# Mutating an antibody Fv against a bacterial BFN domain protein

The target is a bacterial BFN domain-containing protein, and the sequence shown may be one domain of it. The binding site lies mostly on strands, with neighboring loops and a short stretch of helix, and mixes hydrophobic side chains with many charged ones.

Target sequence: MIEMELNKIIIDEKRPDQIIVLKEKNGSRLMPIIIGYLEANAIKLKVSGVTPPRPLTHDLLFSVIEGLGASVAKILIDALENNTFYAKLVLRLSGEASEKIIDARPSDAVAMAVRAHAPIFVEEEVIKRSEVFHQQP

The binder is an antibody Fv. Its heavy and light chain residues are marked HC and LC, and numbering runs sequentially along each chain.

Starting design: VH: QVQLVQSGAELKKPGSSVKVSCKASGYNITDNYMNWVKQAPGQGLEWIGRIDPDRGRAHYNQDFKDKATLTVDKSTNTAYMELSSLRSEDTAVYYCARGTFDYFGDWGQGTLVTVSS VL: DIQMTQSPSTLSASVGDRVTITCKASENIGSQLSWYQQKPGKAPKLLIYGASKLYTGVPSRFSGSGSGTDFTLTISSLQPDDFATYYCGQGYKRPYTFGQGTKVEVK

Backbone model:
């Protein structure tokens, strides 16, 4: 799987949907993903170093993961079907050698990755399929 | 304590098929991907494919796309690999292995499939 | 497909020796490399993942290094339990591929 990193967050309050852009870590390919405002804001605030007065839902989710003795090992974006990206949150449990994968929206998975400083991996076929969609207006 | 227990050795004739099972214990099989690996006698390891057990979606090595079929039965916590149209070069030990992509941390004991005319 | 080339194919060593095994990828795979140990009649066992990370329960005499295309497994002081065949594997692109193996045998 190809390692990617969060490149930018595009928030346009005039639109119902927001955009995150992932960039290939050792290359030049870009992959935009359409996400919701709440998830985009949660990612933006964390990346910007802004601490809200009360924890956001994503802050609480991260605290629950850590409070149960787990860590976020990585996230995967492993399918693109019918213009929908599919993701996995990969957890490592304390005292265990194995990882546990949990189905997630890419927006929520990236929100956890930025909090955990966890790497983001994308299947190459997903990157290629996303390029085809962008080539067709 | 994760364990992957595979079905026993198989002796098959050319042209037949075989279904190898891999029963998971110590975790829910939907909690991670399941991979299958071939090791021919005296040779190295060859990745066959993997299955996302939650969605039932499999990805195959091109060399096995028309040979192997991967499935999961969530109700029995068991993964399966079926090999079709068996030939002598399909003689190997077949492993199930749990992991995503960058490493396989848990392996079954292996299943010897022998194809002999 | 990404070809993984191990060297040497066979290595003779004595208990207490420092052993190094190399693995070369045909293209840049970052750090998405793992090392496995296999004994006759047994399944492979994971030793190292992410090129350099020691898997749980693996003795600290095992270490991994490298990135990009060139990777090394080191056994700092060979023990009797370490006579086995070693494989590298890449997880960068499908199909995931393995090296041909390095057999470490008693001198």
């Amino acid at each position: 799987m190809i390692e990617m990193e969060l490149n930018k967050i595009i928030i346009d309050e005039k639109r119902p949907d927001q955009i995150i852009v992932l960039k290939e870590k050792n290359g030049s390919r870009l992959m935009p993903i359409i996400i919701g405002y709440l998830e985009a804001n949660a990612i933006k605030l964390k990346v910007s170093g802004v601490t809200p007065p009360r924890p956001l839902t994503h802050d609480l989710l991260f605290s629950v993961i850590e409070g149960l003795g787990a860590s976020v090992a990585k996230i995967l974006i492993d399918a693109l079907e019918n213009n929908t990206f599919y993701a996995k949150l990969v957890l490592r449990l304390s005292g265990e050698a194995s990882e546990k994968i949990i189905d997630a929206r890419p927006s929520d998975a990236v929100a956890m990755a930025v909090r955990a400083h966890a790497p983001i991996f994308v299947e190459e076929e997903v990157i290629k399929r996303s390029e085809v969609f962008h080539q067709q207006p | 304590q994760v364990q992957l227990v595979q079905s026993g050795a198989e002796l098959k004739k050319p042209g037949s098929s075989v279904k190898v099972s891999c029963k998971a214990s110590g975790y829910n099989i939907t909690d991670n991907y399941m991979n299958w690996v071939k090791q021919a006698p005296g040779q190295g390891l060859e990745w066959i494919g993997r299955i996302d057990p939650d969605r039932g979606r499999a990805h195959y090595n091109q060399d096995f796309k028309d040979k192997a079929t991967l499935t999961v039965d969530k109700s029995t916590n068991t993964a399966y690999m079926e090999l079709s149209s068996l030939r002598s070069e399909d003689t190997a030990v077949y492993y199930c292995a749990r992991g995503t992509f960058d490493y396989f941390g848990d392996w079954g004991q292996g299943t010897l499939v022998t194809v002999s005319s | 497909d990404i070809q993984m080339t191990q060297s040497p194919s066979t290595l003779s060593a004595s208990v207490g020796d420092r052993v190094t095994i190399t693995c070369k990828a045909s293209e840049n795979i970052g750090s998405q490399l793992s090392w496995y140990q296999q004994k006759p009649g047994k399944a492979p066992k994971l030793l190292i993942y992410g090129a350099s990370k020691l898997y749980t329960g693996v003795p600290s005499r095992f270490s991994g290094s490298g990135s990009g295309t060139d990777f090394t497994l080191t056994i700092s002081s060979l023990q009797p339990d370490d006579f086995a065949t070693y494989y590298c594997g890449q997880g960068y692109k499908r199909p995931y591929t393995f090296g041909q193996g390095t057999k470490v045998e008693v001198k």

All structures and binding outcomes here are computer predictions, with no measurement behind them. Each candidate makes one mutation in the working design, the best design found up to that point.

## 1. LC Y49→G

Relative to the starting design, is the LC Y49→G variant a tighter or a looser binder?

Neither, as its predicted affinity is about the same. This framework tyrosine only grazes target R92, and glycine makes no lasting contact. A hydrogen bond from HC Y103 to target E99 also disappears. The ring seems too peripheral to matter much, and the working design keeps LC Y49.

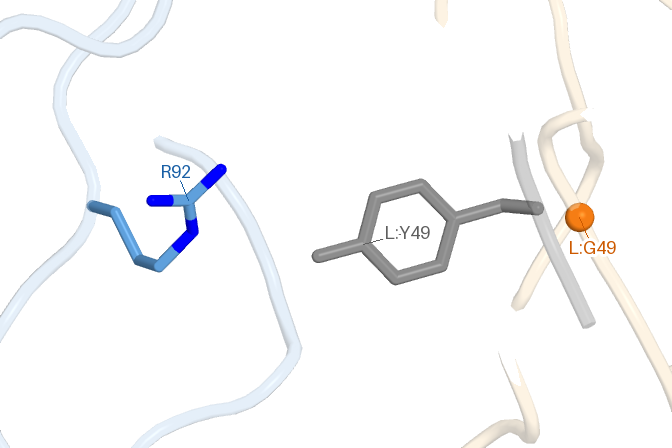
LC Y49→G beside target R92, with the old side chain in gray, the new one in orange and target residues in blue. Each close-up shows one of several predicted models, with close polar atoms joined by dashes; the text follows the consensus of the predictions, so the two can differ.

## 2. LC T56→N

What consequence would you predict for target engagement after LC T56→N?

Probably no change. In CDR-L2, threonine rests against target A97, while asparagine only brushes the target loop at G95, E96 and A97. Giving up this small packing contact appears to cost little. The working design stays as it is.

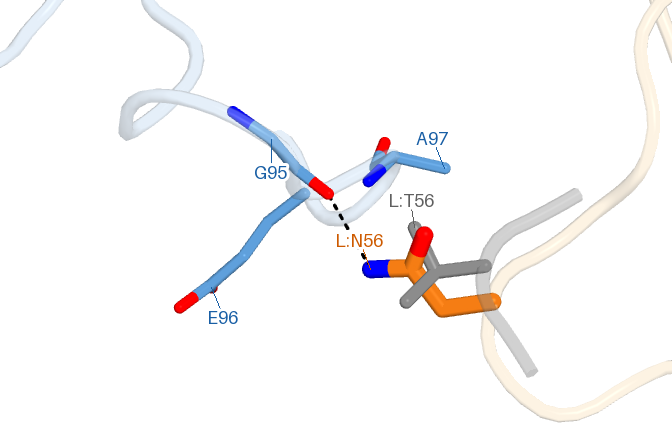
LC T56→N with target G95, E96 and A97.

## 3. LC R94→F

Does LC R94→F damage the interface?

No, it is predicted to benefit binding. The CDR-L3 arginine forms salt bridges with target E123 and E125, whereas phenylalanine lies against E123. Elsewhere, HC R57 gains packing with target A79, and HC Y103 loses its hydrogen bond and packing with target E99.

The contacts do not make clear why surrendering salt bridges helps. One possibility is that confining this arginine and stripping away its water costs more than the bridges repay. LC F94 is carried into the working design.

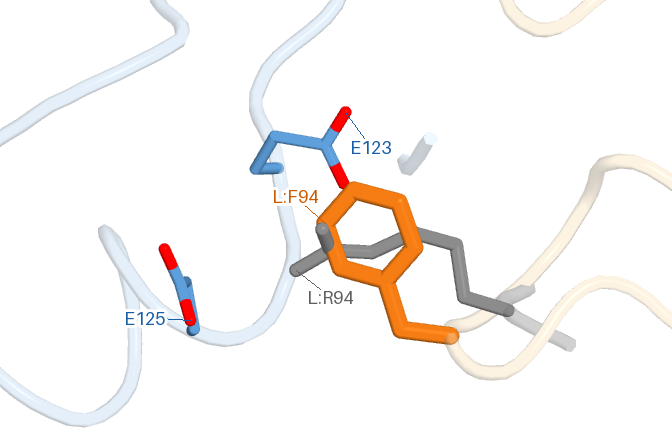
LC R94→F with target E123 and E125.

## 4. LC Q32→L

Is binding preserved, improved or reduced following LC Q32→L?

Reduced, according to the prediction. The CDR-L1 glutamine forms a hydrogen bond with the backbone of target M1. Leucine has no polar side-chain group to offer and only skims target M1 and F121, which suggests that an amide suits this spot better than a branched hydrocarbon. LC Q32 stays.

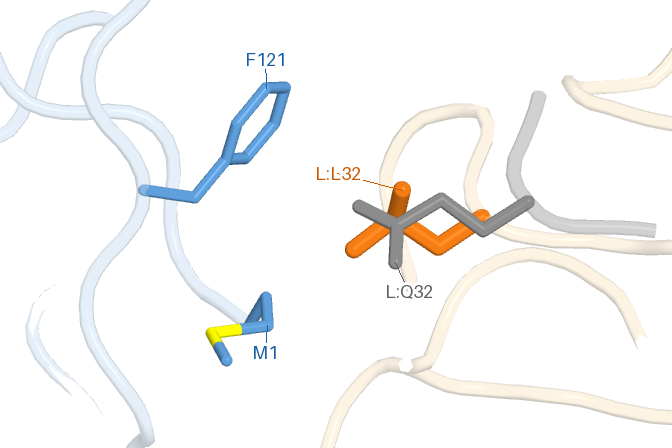
LC Q32→L with target M1 and F121.

## 5. HC R55→K

True or false: the HC R55→K variant would outperform the working design?

False, the two are predicted to roughly tie. This CDR-H2 arginine forms salt bridges with target D78 and D103 and leans on target Y86, though it also sits near the like-charged target K88. Lysine keeps the D103 bridge and the Y86 packing, shedding both the D78 bridge and the close approach to K88.

Nearby, HC R57 loses its packing with target E81, its bridge to target E125 and its unfavorable proximity to target R129. Lost attractions and relieved repulsions may roughly cancel. The working design retains HC R55.

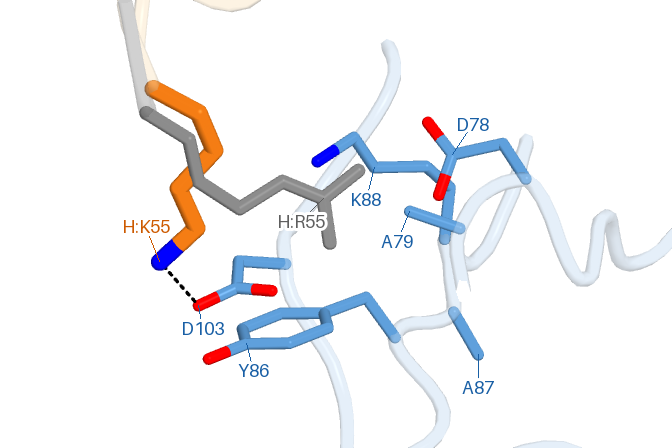
HC R55→K among target residues including D78, Y86, K88 and D103.

## 6. HC Y33→E

Is the HC Y33→E variant predicted to be the better binder here?

No, it is predicted to be far worse. The CDR-H1 tyrosine lies against target L76 and I101 and forms a hydrogen bond with target D78. With glutamate, the binder cannot be placed reliably, so there are no new contacts to interpret. A reasonable inference is that the mutation removes hydrophobic packing while bringing a negative charge toward D78. It is not kept.

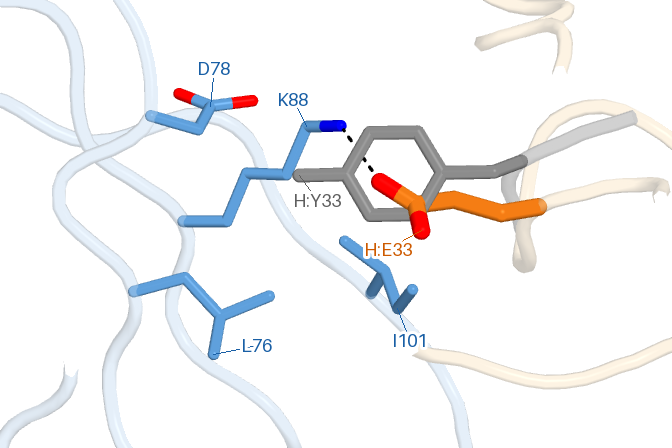
HC Y33→E with target L76, D78, K88 and I101.

## 7. HC Y33→D

Does HC Y33→D give a tighter or a looser binder than the working design?

A much looser one is predicted. Again, the modelled complex is too uncertain to yield contacts. Aspartate is shorter than glutamate but probably shares its problems, having no ring to cover target L76 and I101 and the same charge as target D78. Neither acid appears to be rescued by the nearby target K88, and HC Y33 remains.

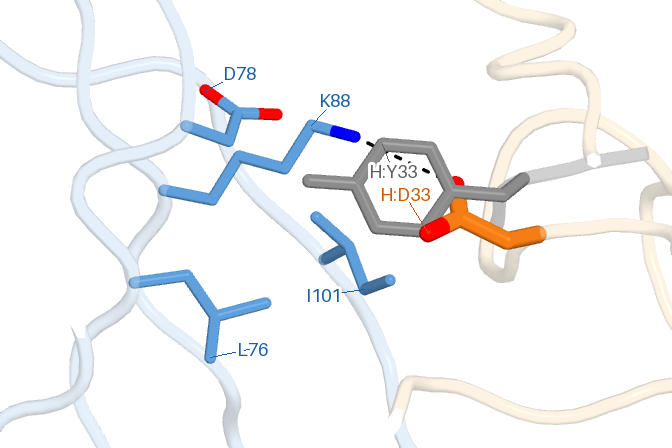
HC Y33→D with target L76, D78, K88 and I101.

## 8. LC Y96→L

What would you expect LC Y96→L to do to target engagement?

Weaker engagement is expected. The CDR-L3 tyrosine makes only glancing contact with target E123, and leucine holds no steady contact with the target. HC H59 also loses its hydrogen bond to target E125. So little direct contact hardly explains the decline, but the tyrosine may help position its neighbors. The working design is unchanged.

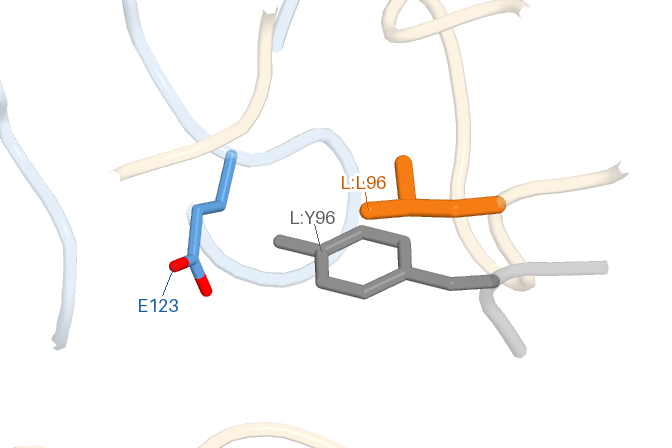
LC Y96→L with target E123.

## 9. LC F94→N

Can you tell whether LC F94→N harms the interface?

Binding is predicted to hold. Phenylalanine's packing against target E123 gives way to a hydrogen bond with the same residue. HC Y103 regains its hydrogen bond to target E99 and LC K93 settles against target I2, while HC R57 loses its packing with target E81.

A small amide does about as well as the ring, so the earlier gain at this position may owe more to removing arginine than to adding an aromatic group. The working design keeps LC F94.

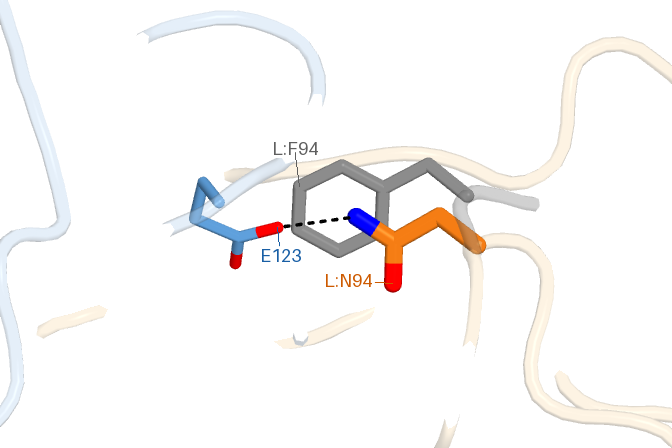
LC F94→N with target E123.

## 10. HC R55→L

After HC R55→L, is binding preserved, improved or reduced?

Predicted binding is greatly reduced. Leucine still rests on target Y86 but cannot form arginine's salt bridges with target D78 and D103. LC Y96 gains a hydrogen bond to target E123, and HC R57 loses its bridge to target E125.

The tolerated lysine variant also loses that HC R57 bridge, so it is an unlikely explanation. The comparison points instead to a need for positive charge beside the target's aspartates. HC R55 stays.

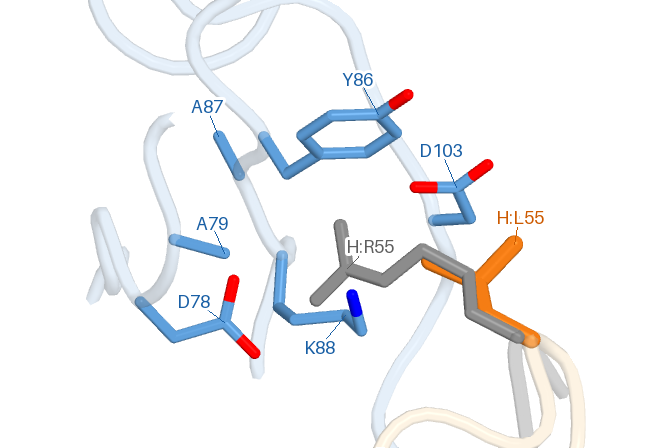
HC R55→L among target residues including D78, Y86, K88 and D103.

## 11. HC Y103→R

True or false: the HC Y103→R variant would outperform the working design?

True, it is predicted to bind better. In the working design, this CDR-H3 tyrosine scarcely reaches target A97 and E99. Arginine lies along E99, forms a salt bridge with it and donates a hydrogen bond to the backbone of A97. Its length and charge seem to suit this loop well enough to offset the nearby positive charge of target R92.

The surrounding contacts shift too. HC R98 gains a hydrogen bond to the target E99 backbone, and HC T100 gains a hydrogen bond and packing with target K74. Salt bridges are lost from HC D31 to target K100, HC R57 to target E125 and HC D102 to target K74. HC R103 joins LC F94 in the working design.

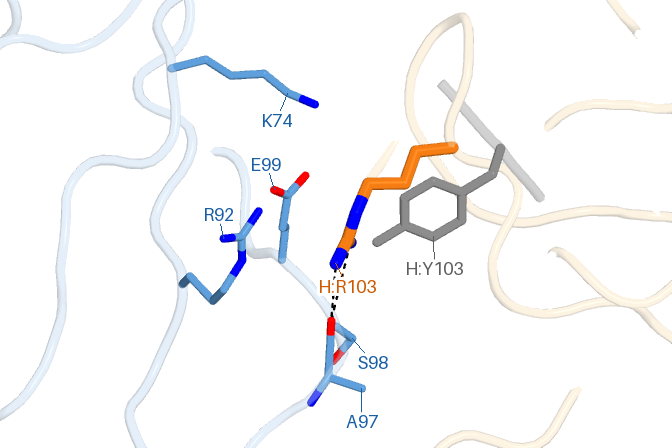
HC Y103→R with target K74, R92, A97, S98 and E99.

## 12. LC G91→H

Is the LC G91→H variant predicted to be the better binder?

No, it is predicted to be comparable. This CDR-L3 position forms a backbone-to-backbone hydrogen bond with target M1 with either residue, which may explain the tolerance.

Elsewhere, the bridges from HC D31 to target K100 and HC D102 to target K74 return. HC R98 and HC R103 lose their hydrogen bonds to the target backbone, and HC R103 comes near the like-charged K74. The working design keeps LC G91.

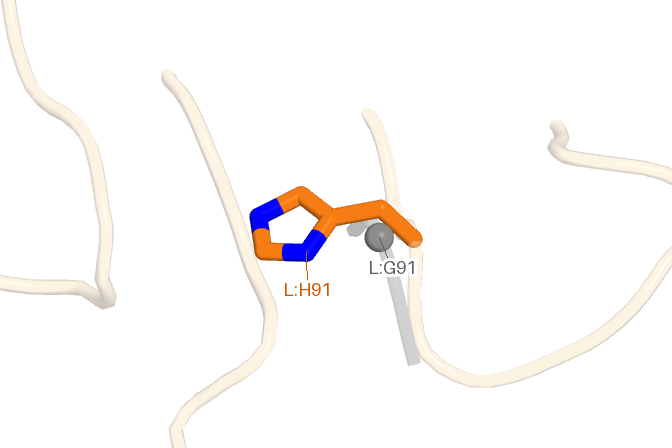
LC G91→H, with no target residue close enough to be drawn.

## 13. LC Y92→R

Compared with the working design, does the LC Y92→R variant bind more tightly or more loosely?

More loosely, by prediction. Arginine preserves this CDR-L3 tyrosine's backbone hydrogen bond with target M1 and its packing against target I2. It adds a salt bridge to target E24 but also approaches the positive target R29.

HC R57 recovers its bridge to target E125, while LC Y96 loses the hydrogen bond to target E123 that it makes in the current working design. That loss and repulsion from R29 may outweigh the new bridges. LC Y92 is retained.

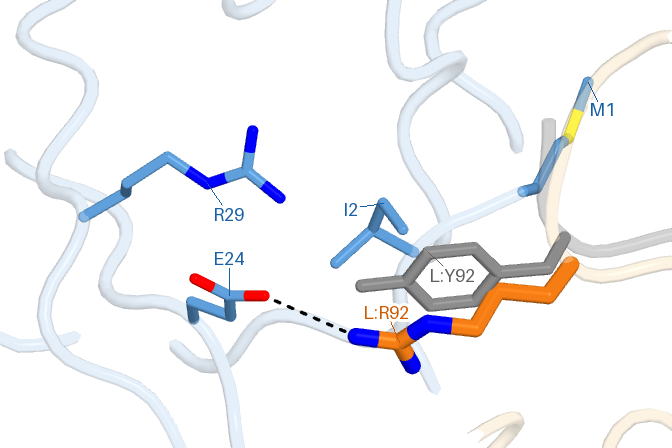
LC Y92→R with target M1, I2, E24 and R29.

## 14. LC Q32→L

With HC R103 now in place, what consequence would you predict for LC Q32→L?

Much weaker engagement is predicted. Here glutamine sits against target F121, without its earlier hydrogen bond to target M1, and leucine packs against both residues. HC R98 gains a hydrogen bond to target S98, and LC Y96 loses its bond to target E123.

Leucine fares worse in both backgrounds, so losing the M1 hydrogen bond cannot be the general explanation. Glutamine may help organize the neighboring light chain residues, but the contacts do not account for the size of the drop. LC Q32 stays.

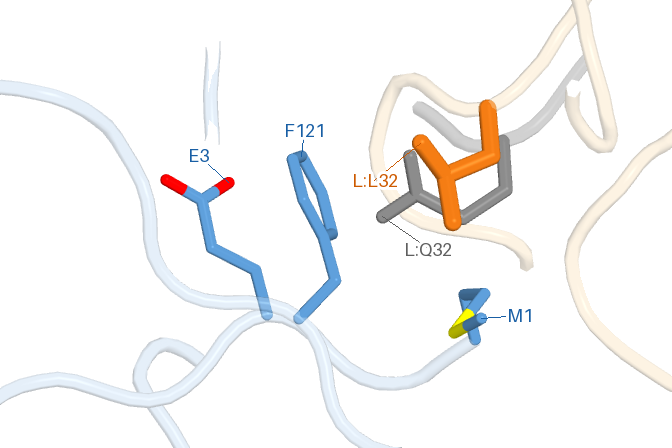
LC Q32→L with target M1, E3 and F121.

## The final design and what the target wants

The best design overall is candidate 11, which carries LC R94→F and HC Y103→R. It is predicted to bind far better than the starting design, and its interface is modelled with confidence.

Final design: VH: QVQLVQSGAELKKPGSSVKVSCKASGYNITDNYMNWVKQAPGQGLEWIGRIDPDRGRAHYNQDFKDKATLTVDKSTNTAYMELSSLRSEDTAVYYCARGTFDRFGDWGQGTLVTVSS VL: DIQMTQSPSTLSASVGDRVTITCKASENIGSQLSWYQQKPGKAPKLLIYGASKLYTGVPSRFSGSGSGTDFTLTISSLQPDDFATYYCGQGYKFPYTFGQGTKVEVK

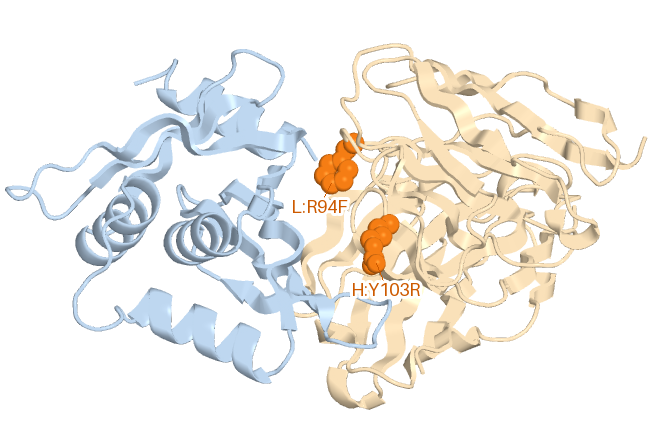
The whole final complex, with the target in pale blue, the binder in pale orange and the side chains that differ from the start as orange spheres.

The predictions favor tyrosine at HC 33, where it covers target L76 and I101 and forms a hydrogen bond with target D78. They favor a positive side chain at HC 55, either arginine or lysine, near target D78 and D103, and arginine over tyrosine at HC 103 to reach target E99 and the A97 backbone. HC F101 packs against target M1, K74, L76 and F121, although no candidate tests its importance.

On the light chain, the predictions favor a neutral residue at LC 94, with phenylalanine and asparagine serving about equally beside target E123. They also favor keeping LC Q32, LC Y92 and LC Y96. LC 49, LC 56 and LC 91 each tolerate the substitution tried, without a clear gain.

The changes to avoid, by these predictions, are an acid at HC 33, leucine at HC 55, LC 32 or LC 96, and arginine at LC 92 or LC 94. Although the site has many acidic residues, a modelled salt bridge does not by itself make a better design, and each added charge has to suit its particular surroundings.